The target was the twitching motility protein PilT from a Prolixibacteraceae bacterium: MRRFIDANILFATLNKEYPLFTWSSRLLSLQGKHNIELFISPLCLAIAFYFSSKKSGEKRQEKKIEMLRQHIRITTIDQNITDQAIQNKLIHDFENGLEYYSAIQNKCNCIITENQKDFYFIEIEAIGCEAYIMQLQLR

The starting nanobody, numbered sequentially along its chain, was: QVQLQESGGGLVEAGGSLRLSCLGSGLISSFNTVGWFRQAPGKEREFVASIEVDDGRTNYADSVKGRFTISRDNAKNTVYLQMSSLKPEDTAVYYCAGITRNNNPVWGQGTQVTVSS

The two are predicted to dock like this:
Amino acid sequence: MRRFIDANILFATLNKEYPLFTWSSRLLSLQGKHNIELFISPLCLAIAFYFSSKKSGEKRQEKKIEMLRQHIRITTIDQNITDQAIQNKLIHDFENGLEYYSAIQNKCNCIITENQKDFYFIEIEAIGCEAYIMQLQLR
Amino acid sequence: QVQLQESGGGLVEAGGSLRLSCLGSGLISSFNTVGWFRQAPGKEREFVASIEVDDGRTNYADSVKGRFTISRDNAKNTVYLQMSSLKPEDTAVYYCAGITRNNNPVWGQGTQVTVSS
């Protein structure tokens, strides 16, 4: 099960922002367990780091990212992914387009995000962090 | 916003039976899956049983297999948990929970089940 996670999930984890942190910390602990692999793009990582560092300083956030890196895999964003995002005329937020096509390149079948409505253009599932944890538990 | 409400909890002797009900404020058909969790004092909340709304496929925790049955009545807009052969270790607050078709989690408020030895 290959799952792409959104920047705001990583941001909530870095800053321990409740209520999302309750679910995001549980999600990240599942990496490599029960056939689950978690992915994030370098773009999402940079966004989460930038905003977290404005609150808490860069050195502390670098240490947190080093630790969290053990629980997530990193996708690539290249020219092919960029071209696919540009060519899809349904996409109004280019950033979300890059994320989607990088997730597809890594054969993710789900995007975990708190902004499900922003991914109206995707052909895979979009689900919130709490709902995803509940879905796993209900199986 | 859809809500879930449990009923049917109470005190029962070991070996007894109890049926829990979960009523939706909206249609249960608005869910992909509805299920039951339980939480005993000082313990983490654990999965009990679930039912897929579309095909009726059920799942059970190993600790309740053969003793509990989850079912759904569309006419009454209700999901049931029939509990049989109850044990003191089944004592917990039981929560109805579900995932809507638009992937939103919904939790009920919980109903107490107490199994006396």

The structures and binding effects you will meet here, however plausible, were computed rather than measured.

## Mutant 1: A97Q/N103M

Taken alone, the A97Q/N103M mutant was predicted to bind far less tightly than the starting nanobody, our first template. In the binder's CDR3, Ala97 had rested against target Met134, while Asn103 had hydrogen-bonded to target Glu125 and the Ala126 backbone and touched Ile127. Methionine could not supply those side-chain bonds, and glutamine needed more room than alanine. Either might explain why no reliable binding pose emerged.

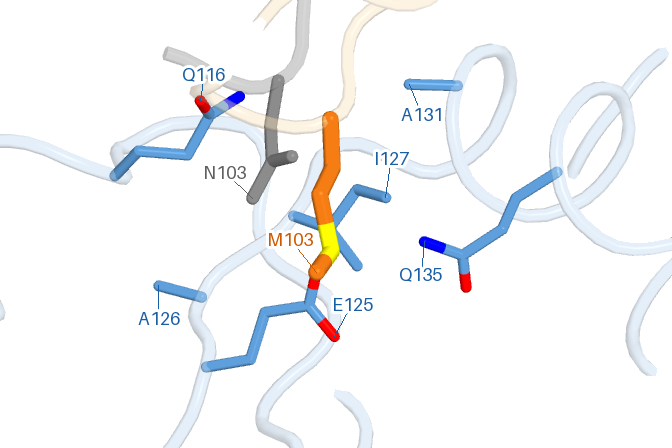
N103M is overlaid on the template's pose, old side chain gray and new orange, with target residues including Glu125, Ala126 and Ile127 in blue. Throughout, dashed lines are the polar contacts of just the one model drawn; the text follows the consensus of the predictions, so the two can differ.

## Mutant 2: I99F/P105M

Against the target, I99F/P105M performed far worse than the template in the predictions. Both positions had faced a target helix: binder Ile99 met Met134, Gln135 and Leu138, and binder Pro105 met Glu130, Ala131 and Met134. The replacements were still hydrophobic, yet the mutant could not be placed with confidence, suggesting that shape mattered too.

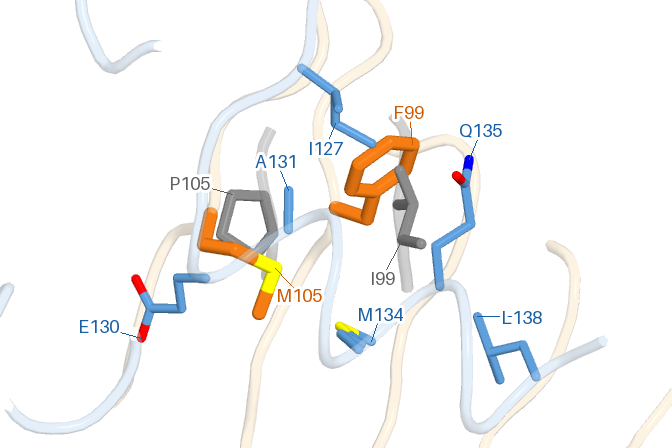
I99F/P105M is shown with target Glu130, Ala131, Met134, Gln135 and Leu138.

## Mutant 3: I99Q/P105L

The binder with I99Q/P105L was a much weaker predicted hit than the template, and its pose was uncertain. Glutamine put a polar amide where isoleucine had covered target Met134 and Leu138, while leucine removed proline's restraint on the binder backbone. Either could have disturbed the fit against the helix.

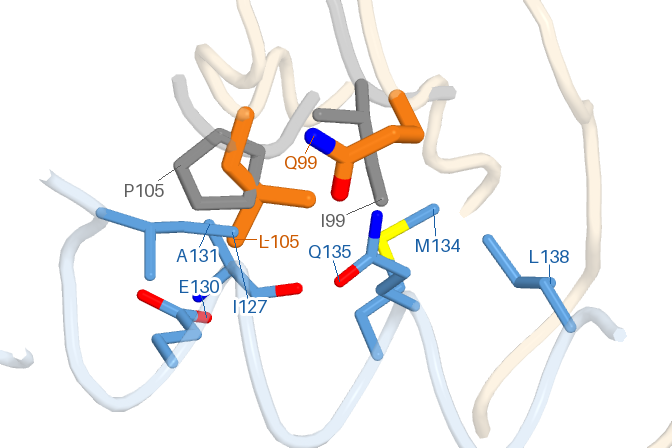
I99Q/P105L appears beside target Glu130, Met134, Gln135 and Leu138.

## Mutant 4: G98L/N103M

For G98L/N103M, the computed result was a large loss in affinity relative to the template. Binder Gly98 had only grazed target Met134, and leucine added bulk there. Meanwhile, the binder again gave up the Asn103 amide that had bonded to the target strand. No dependable pose emerged, and although this made Met103 a repeat suspect, it had not been tested alone.

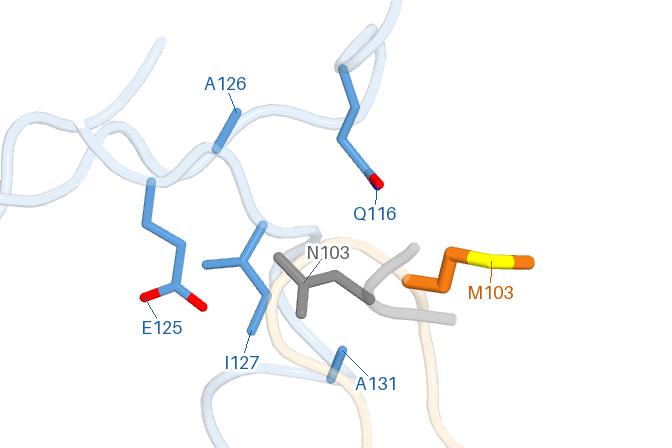
N103M is superimposed on the template's pose near target Glu125, Ala126 and Ile127.

## Mutant 5: G35S/G98L

When G35S/G98L was made in the template, predicted binding went down sharply, leaving no convincing complex. Binder Gly35 and Gly98 had made only glancing contact with target Leu138 and Met134, respectively. Why might such residues matter? Glycine fits tight spaces and permits unusual backbone angles, so added side chains may have distorted the binder's own surface.

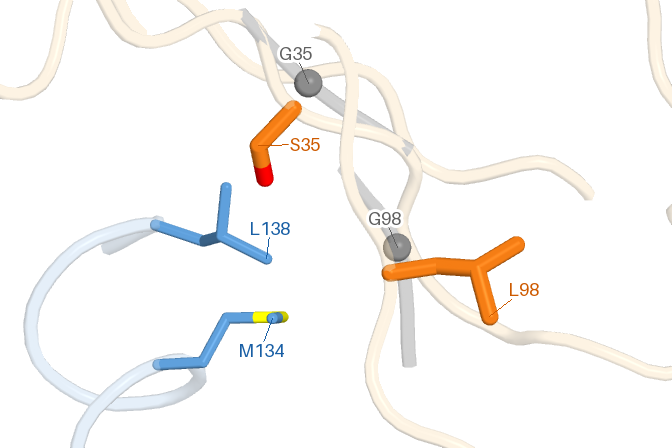
G35S/G98L is laid onto the template's pose beside target Met134 and Leu138.

## Mutant 6: S50R/N102S

With S50R/N102S introduced, modelled affinity fell far below the template's. Binder Ser50, in CDR2, had nestled against target Leu138 and hydrogen-bonded to its backbone, whereas binder Asn102 had scarcely reached target Gln116. Arginine may have been too long for serine's place, although there was no trustworthy pose to check.

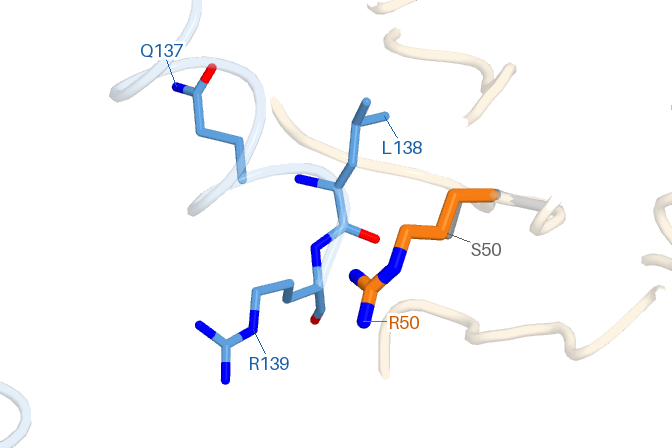
S50R is overlaid on the template's pose with target Gln137, Leu138 and Arg139.

## Mutant 7: S50E/G98D

The S50E/G98D mutant was expected to bind much less tightly than the template. It introduced carboxylates at binder positions that had been next to the target's hydrophobic Leu138 and Met134. Burying charge without a partner is costly, which offered a plausible reason, but the new contacts could not be established.

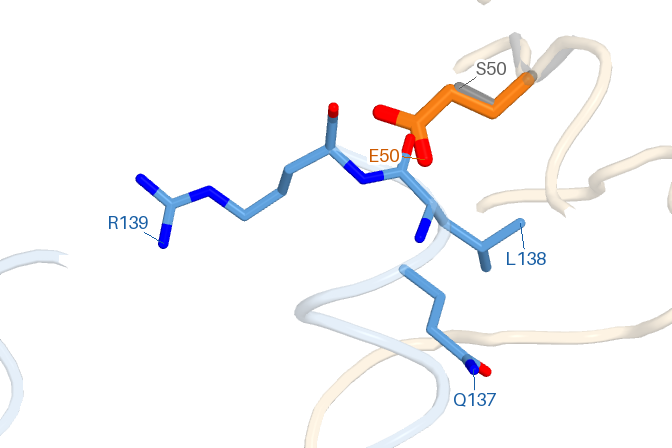
S50E is superimposed on the template's pose near target Gln137, Leu138 and Arg139.

## Mutant 8: A97F/P105W

In the modelling, A97F/P105W performed far worse against the target than the template did. Binder Ala97 and Pro105 had both touched target Met134 with compact side chains. Large aromatic rings offered more hydrophobic surface but probably lacked the room to use it, and no well-defined pose resulted.

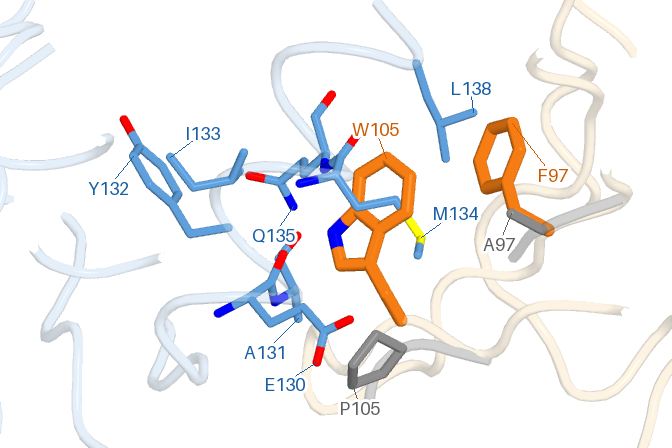
A97F/P105W is laid onto the template's pose near target Glu130, Ala131, Met134 and Leu138.

## Mutant 9: V34I/N59R

The binder with V34I/N59R was a stronger predicted hit than the template, and replaced it. In CDR2, Asn59 had merely brushed target Leu138 and Arg139. Arginine now lay against target Arg139 and hydrogen-bonded to the backbones of Gln137, Leu138 and Arg139. Its reach and multiple hydrogen-bond donors seemed well suited to the exposed carbonyls at a helix end. Binder position 34 made no persistent contact before or after, so Arg59 was the likelier contributor, though the pair was not separated.

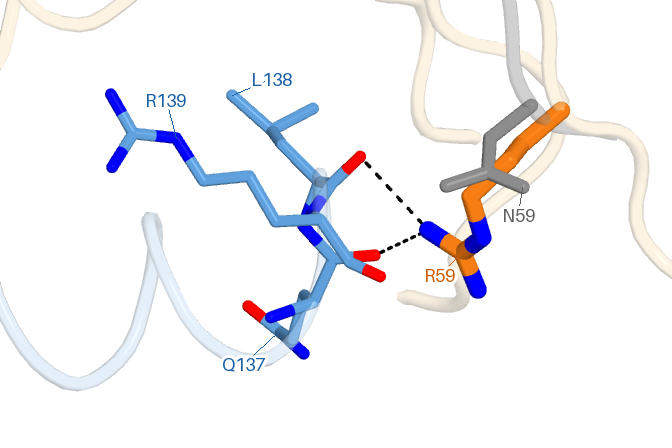
N59R is shown with target Gln137, Leu138 and Arg139.

## Mutant 10: N32Y/E52Q

For N32Y/E52Q, the computed result was essentially no change in affinity, so the template stayed. Binder Asn32 and Glu52 had both skimmed target Arg139. Tyr32 found no lasting partner, while Gln52 gained a hydrogen bond to the target's Leu138 backbone. Notice, though, that binder Arg59 lost its bond to that same backbone, so one interaction may simply have replaced another.

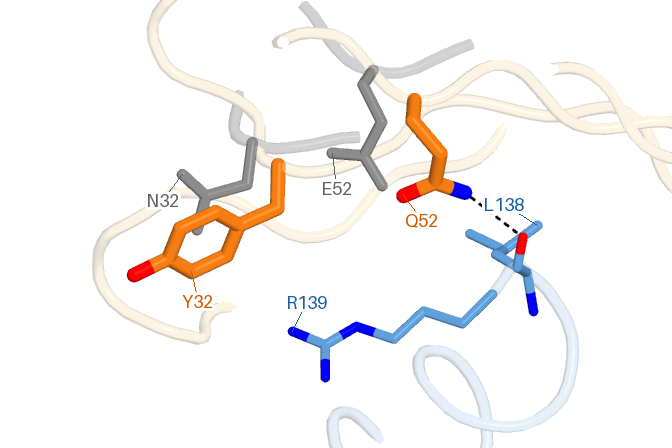
N32Y/E52Q appears beside target Leu138 and Arg139.

## Mutant 11: N32K/I99V

When N32K/I99V was made, predicted binding went up, and this mutant became the template. Where binder Asn32 had hardly touched the target, Lys32 formed a salt bridge with target Glu125 and a hydrogen bond to Gln135. The smaller Val99 in CDR3 kept contact with target Met134 and Gln135 but let go of Leu138. The new charge pairing was an attractive explanation, although an easier fit for valine could also have contributed.

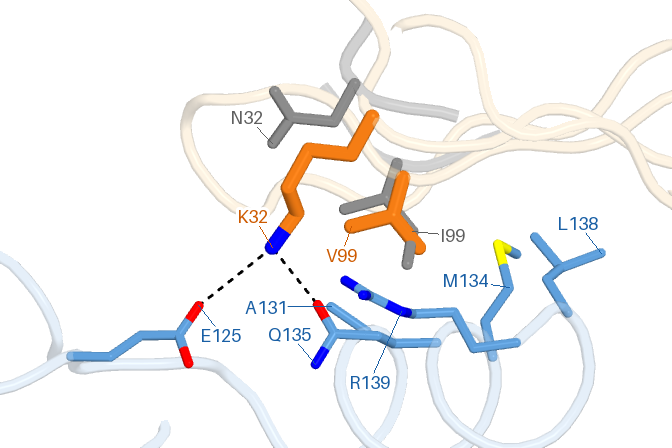
N32K/I99V is shown with target Glu125, Met134, Gln135 and Leu138.

## Mutant 12: S30D/N102S

With S30D/N102S introduced, modelled affinity held about steady, and the template was kept. Binder position 30 had no stable target contact as serine or aspartate, and position 102 only grazed target Gln116 as asparagine or serine. Both seemed too peripheral for these substitutions to matter much.

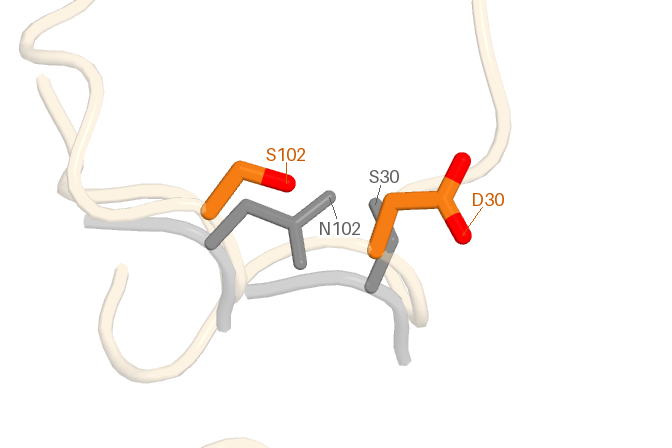
S30D/N102S is shown with no target residue near enough to draw.

## Mutant 13: A97I/V99P

The A97I/V99P mutant was predicted to hold the target far less tightly than the template, with no reliable pose. Binder Ala97 and Val99 had both leaned on target Met134, with valine also meeting Gln135. Branched isoleucine may have crowded that patch, while proline, lacking a backbone amide hydrogen, may have reshaped CDR3.

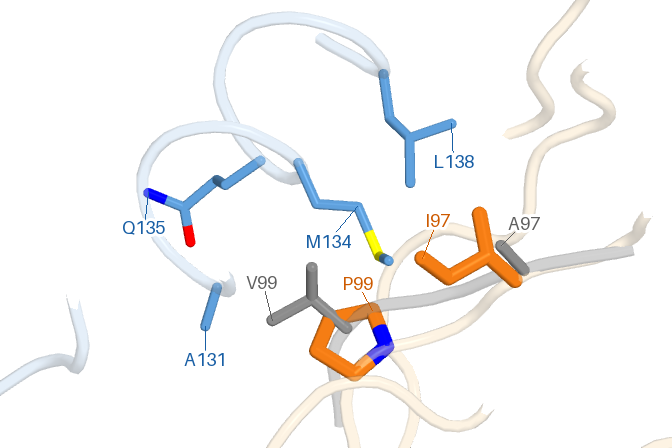
A97I/V99P is overlaid on the template's pose near target Met134, Gln135 and Leu138.

## Mutant 14: G35N/V99I

Against the target, G35N/V99I performed far worse than the template in the predictions, and its placement was unresolved. Isoleucine at binder position 99 had fitted against target Met134, Gln135 and Leu138 in earlier templates. That cast suspicion on binder Asn35, which added bulk near target Leu138, although isoleucine had not been tested alone in this background.

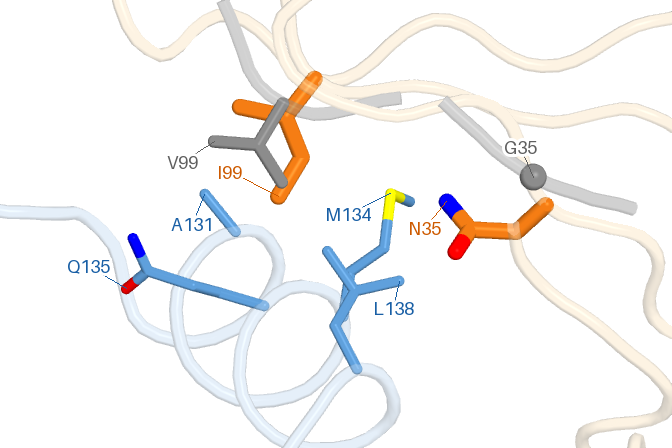
G35N/V99I appears with target Ala131, Met134, Gln135 and Leu138.

## Mutant 15: S50N/N103Y

The binder with S50N/N103Y was a far weaker predicted hit than the template. Two polar anchors changed together: binder Ser50 had bonded to the target's Leu138 backbone, and binder Asn103 to target Glu125 and the Ala126 backbone. No credible pose emerged. Both replacements could form hydrogen bonds, but tyrosine in particular would have held its polar group much farther out.

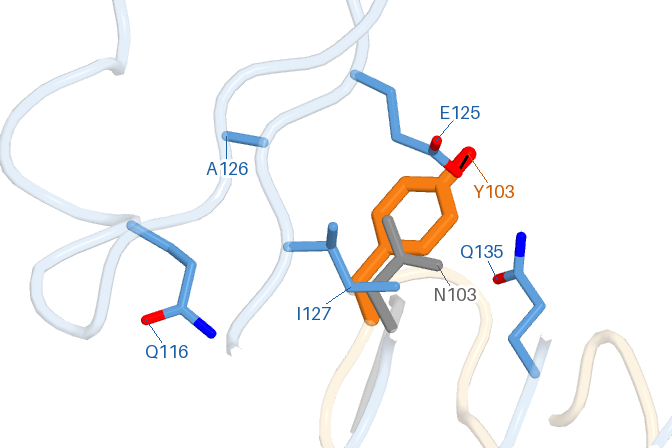
N103Y is shown near target Glu125, Ala126 and Ile127.

## Mutant 16: E52D/A97M

For E52D/A97M, the computed result was a steep loss in affinity, with the complex left uncertain. In this template, binder Glu52 had formed a salt bridge with target Arg139, which the shorter aspartate might have struggled to reach. Methionine enlarged binder Ala97 beside target Met134, and crowding there would also have fitted the results with glutamine, phenylalanine and isoleucine.

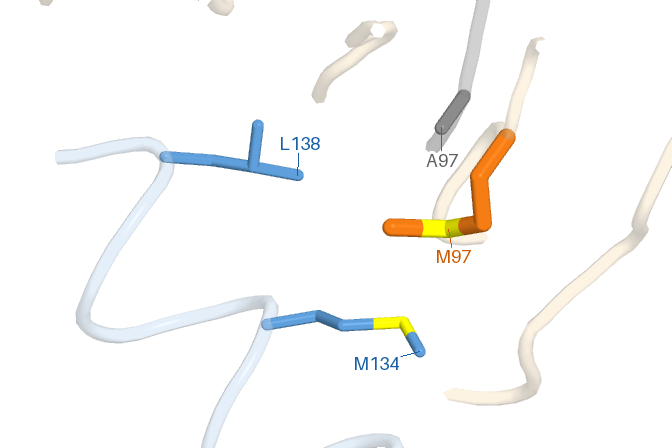
A97M appears beside target Met134 and Leu138.

## Mutant 17: S50N/N102S

When S50N/N102S was made in the template, predicted binding went down. Binder Asn50 kept serine's contact and backbone hydrogen bond with target Leu138, and binder Ser102 still brushed target Gln116, so the contacts did not explain the loss. Since N102S had been tolerated alongside S30D, Asn50 was the likelier cause. The deeper drop with S50N/N103Y then suggested that Tyr103 had carried a cost of its own.

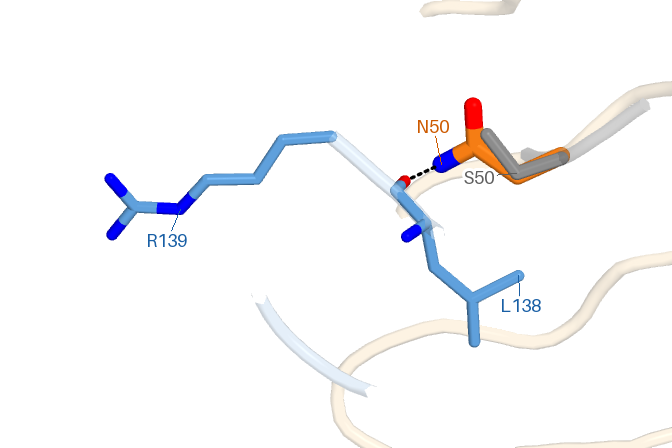
S50N is shown with target Leu138 and Arg139.

## Mutant 18: T33I/I34V

With T33I/I34V introduced, modelled affinity rose above the template's, and both substitutions were kept. Binder Thr33, in CDR1, had touched target Leu138, and isoleucine extended that contact to Arg139. Its larger nonpolar surface plausibly suited both the leucine and the arginine's hydrocarbon stem. Binder position 34 returned to valine, still without a persistent contact, though an indirect contribution remained possible.

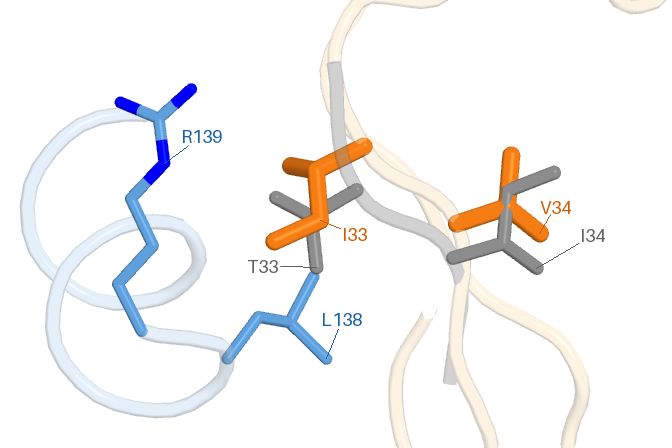
T33I/I34V appears with target Leu138 and Arg139.

## What the predictions favored

That last mutant was the best design overall. It carried N32K/T33I/N59R/I99V relative to the start and was predicted to bind far better, with a confidently modelled interface.

Its sequence was: QVQLQESGGGLVEAGGSLRLSCLGSGLISSFKIVGWFRQAPGKEREFVASIEVDDGRTRYADSVKGRFTISRDNAKNTVYLQMSSLKPEDTAVYYCAGVTRNNNPVWGQGTQVTVSS

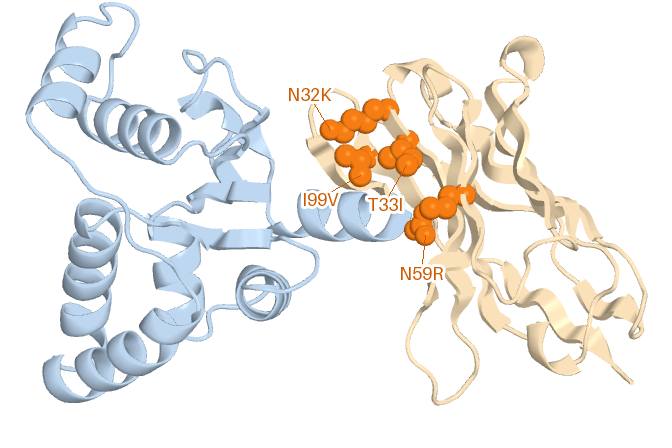
The whole final complex is shown with the target pale blue, the binder pale orange and side chains that differ from the start as orange spheres.

So what did this target want? The predictions favored a close hydrophobic fit around its Met134 and Leu138. Binder Ala97, Val99, Pro105 and Trp107 covered the methionine, while binder Ile33, Phe37 and Phe47 met the leucine.

Around that core, they favored polar side chains of matching reach. Short ones served at binder Ser50, bonding to the target's Leu138 backbone, and binder Asn103, bonding to target Glu125 and Ala126. Longer, charged ones linked binder Lys32 to target Glu125, binder Glu52 to target Arg139, and binder Arg59 to the target's terminal backbone. One possible liability remained, as Lys32 also lay near the like charge of target Arg139.

The predictions argued against adding bulk at binder positions 35, 50, 97, 98 and 105, or trading Asn103 for a large, less polar residue. Because the substitutions came in pairs, each of those warnings was an inference. Overall, the favored binder kept its central side chains compact and gained contacts from CDR1 and CDR2 around them.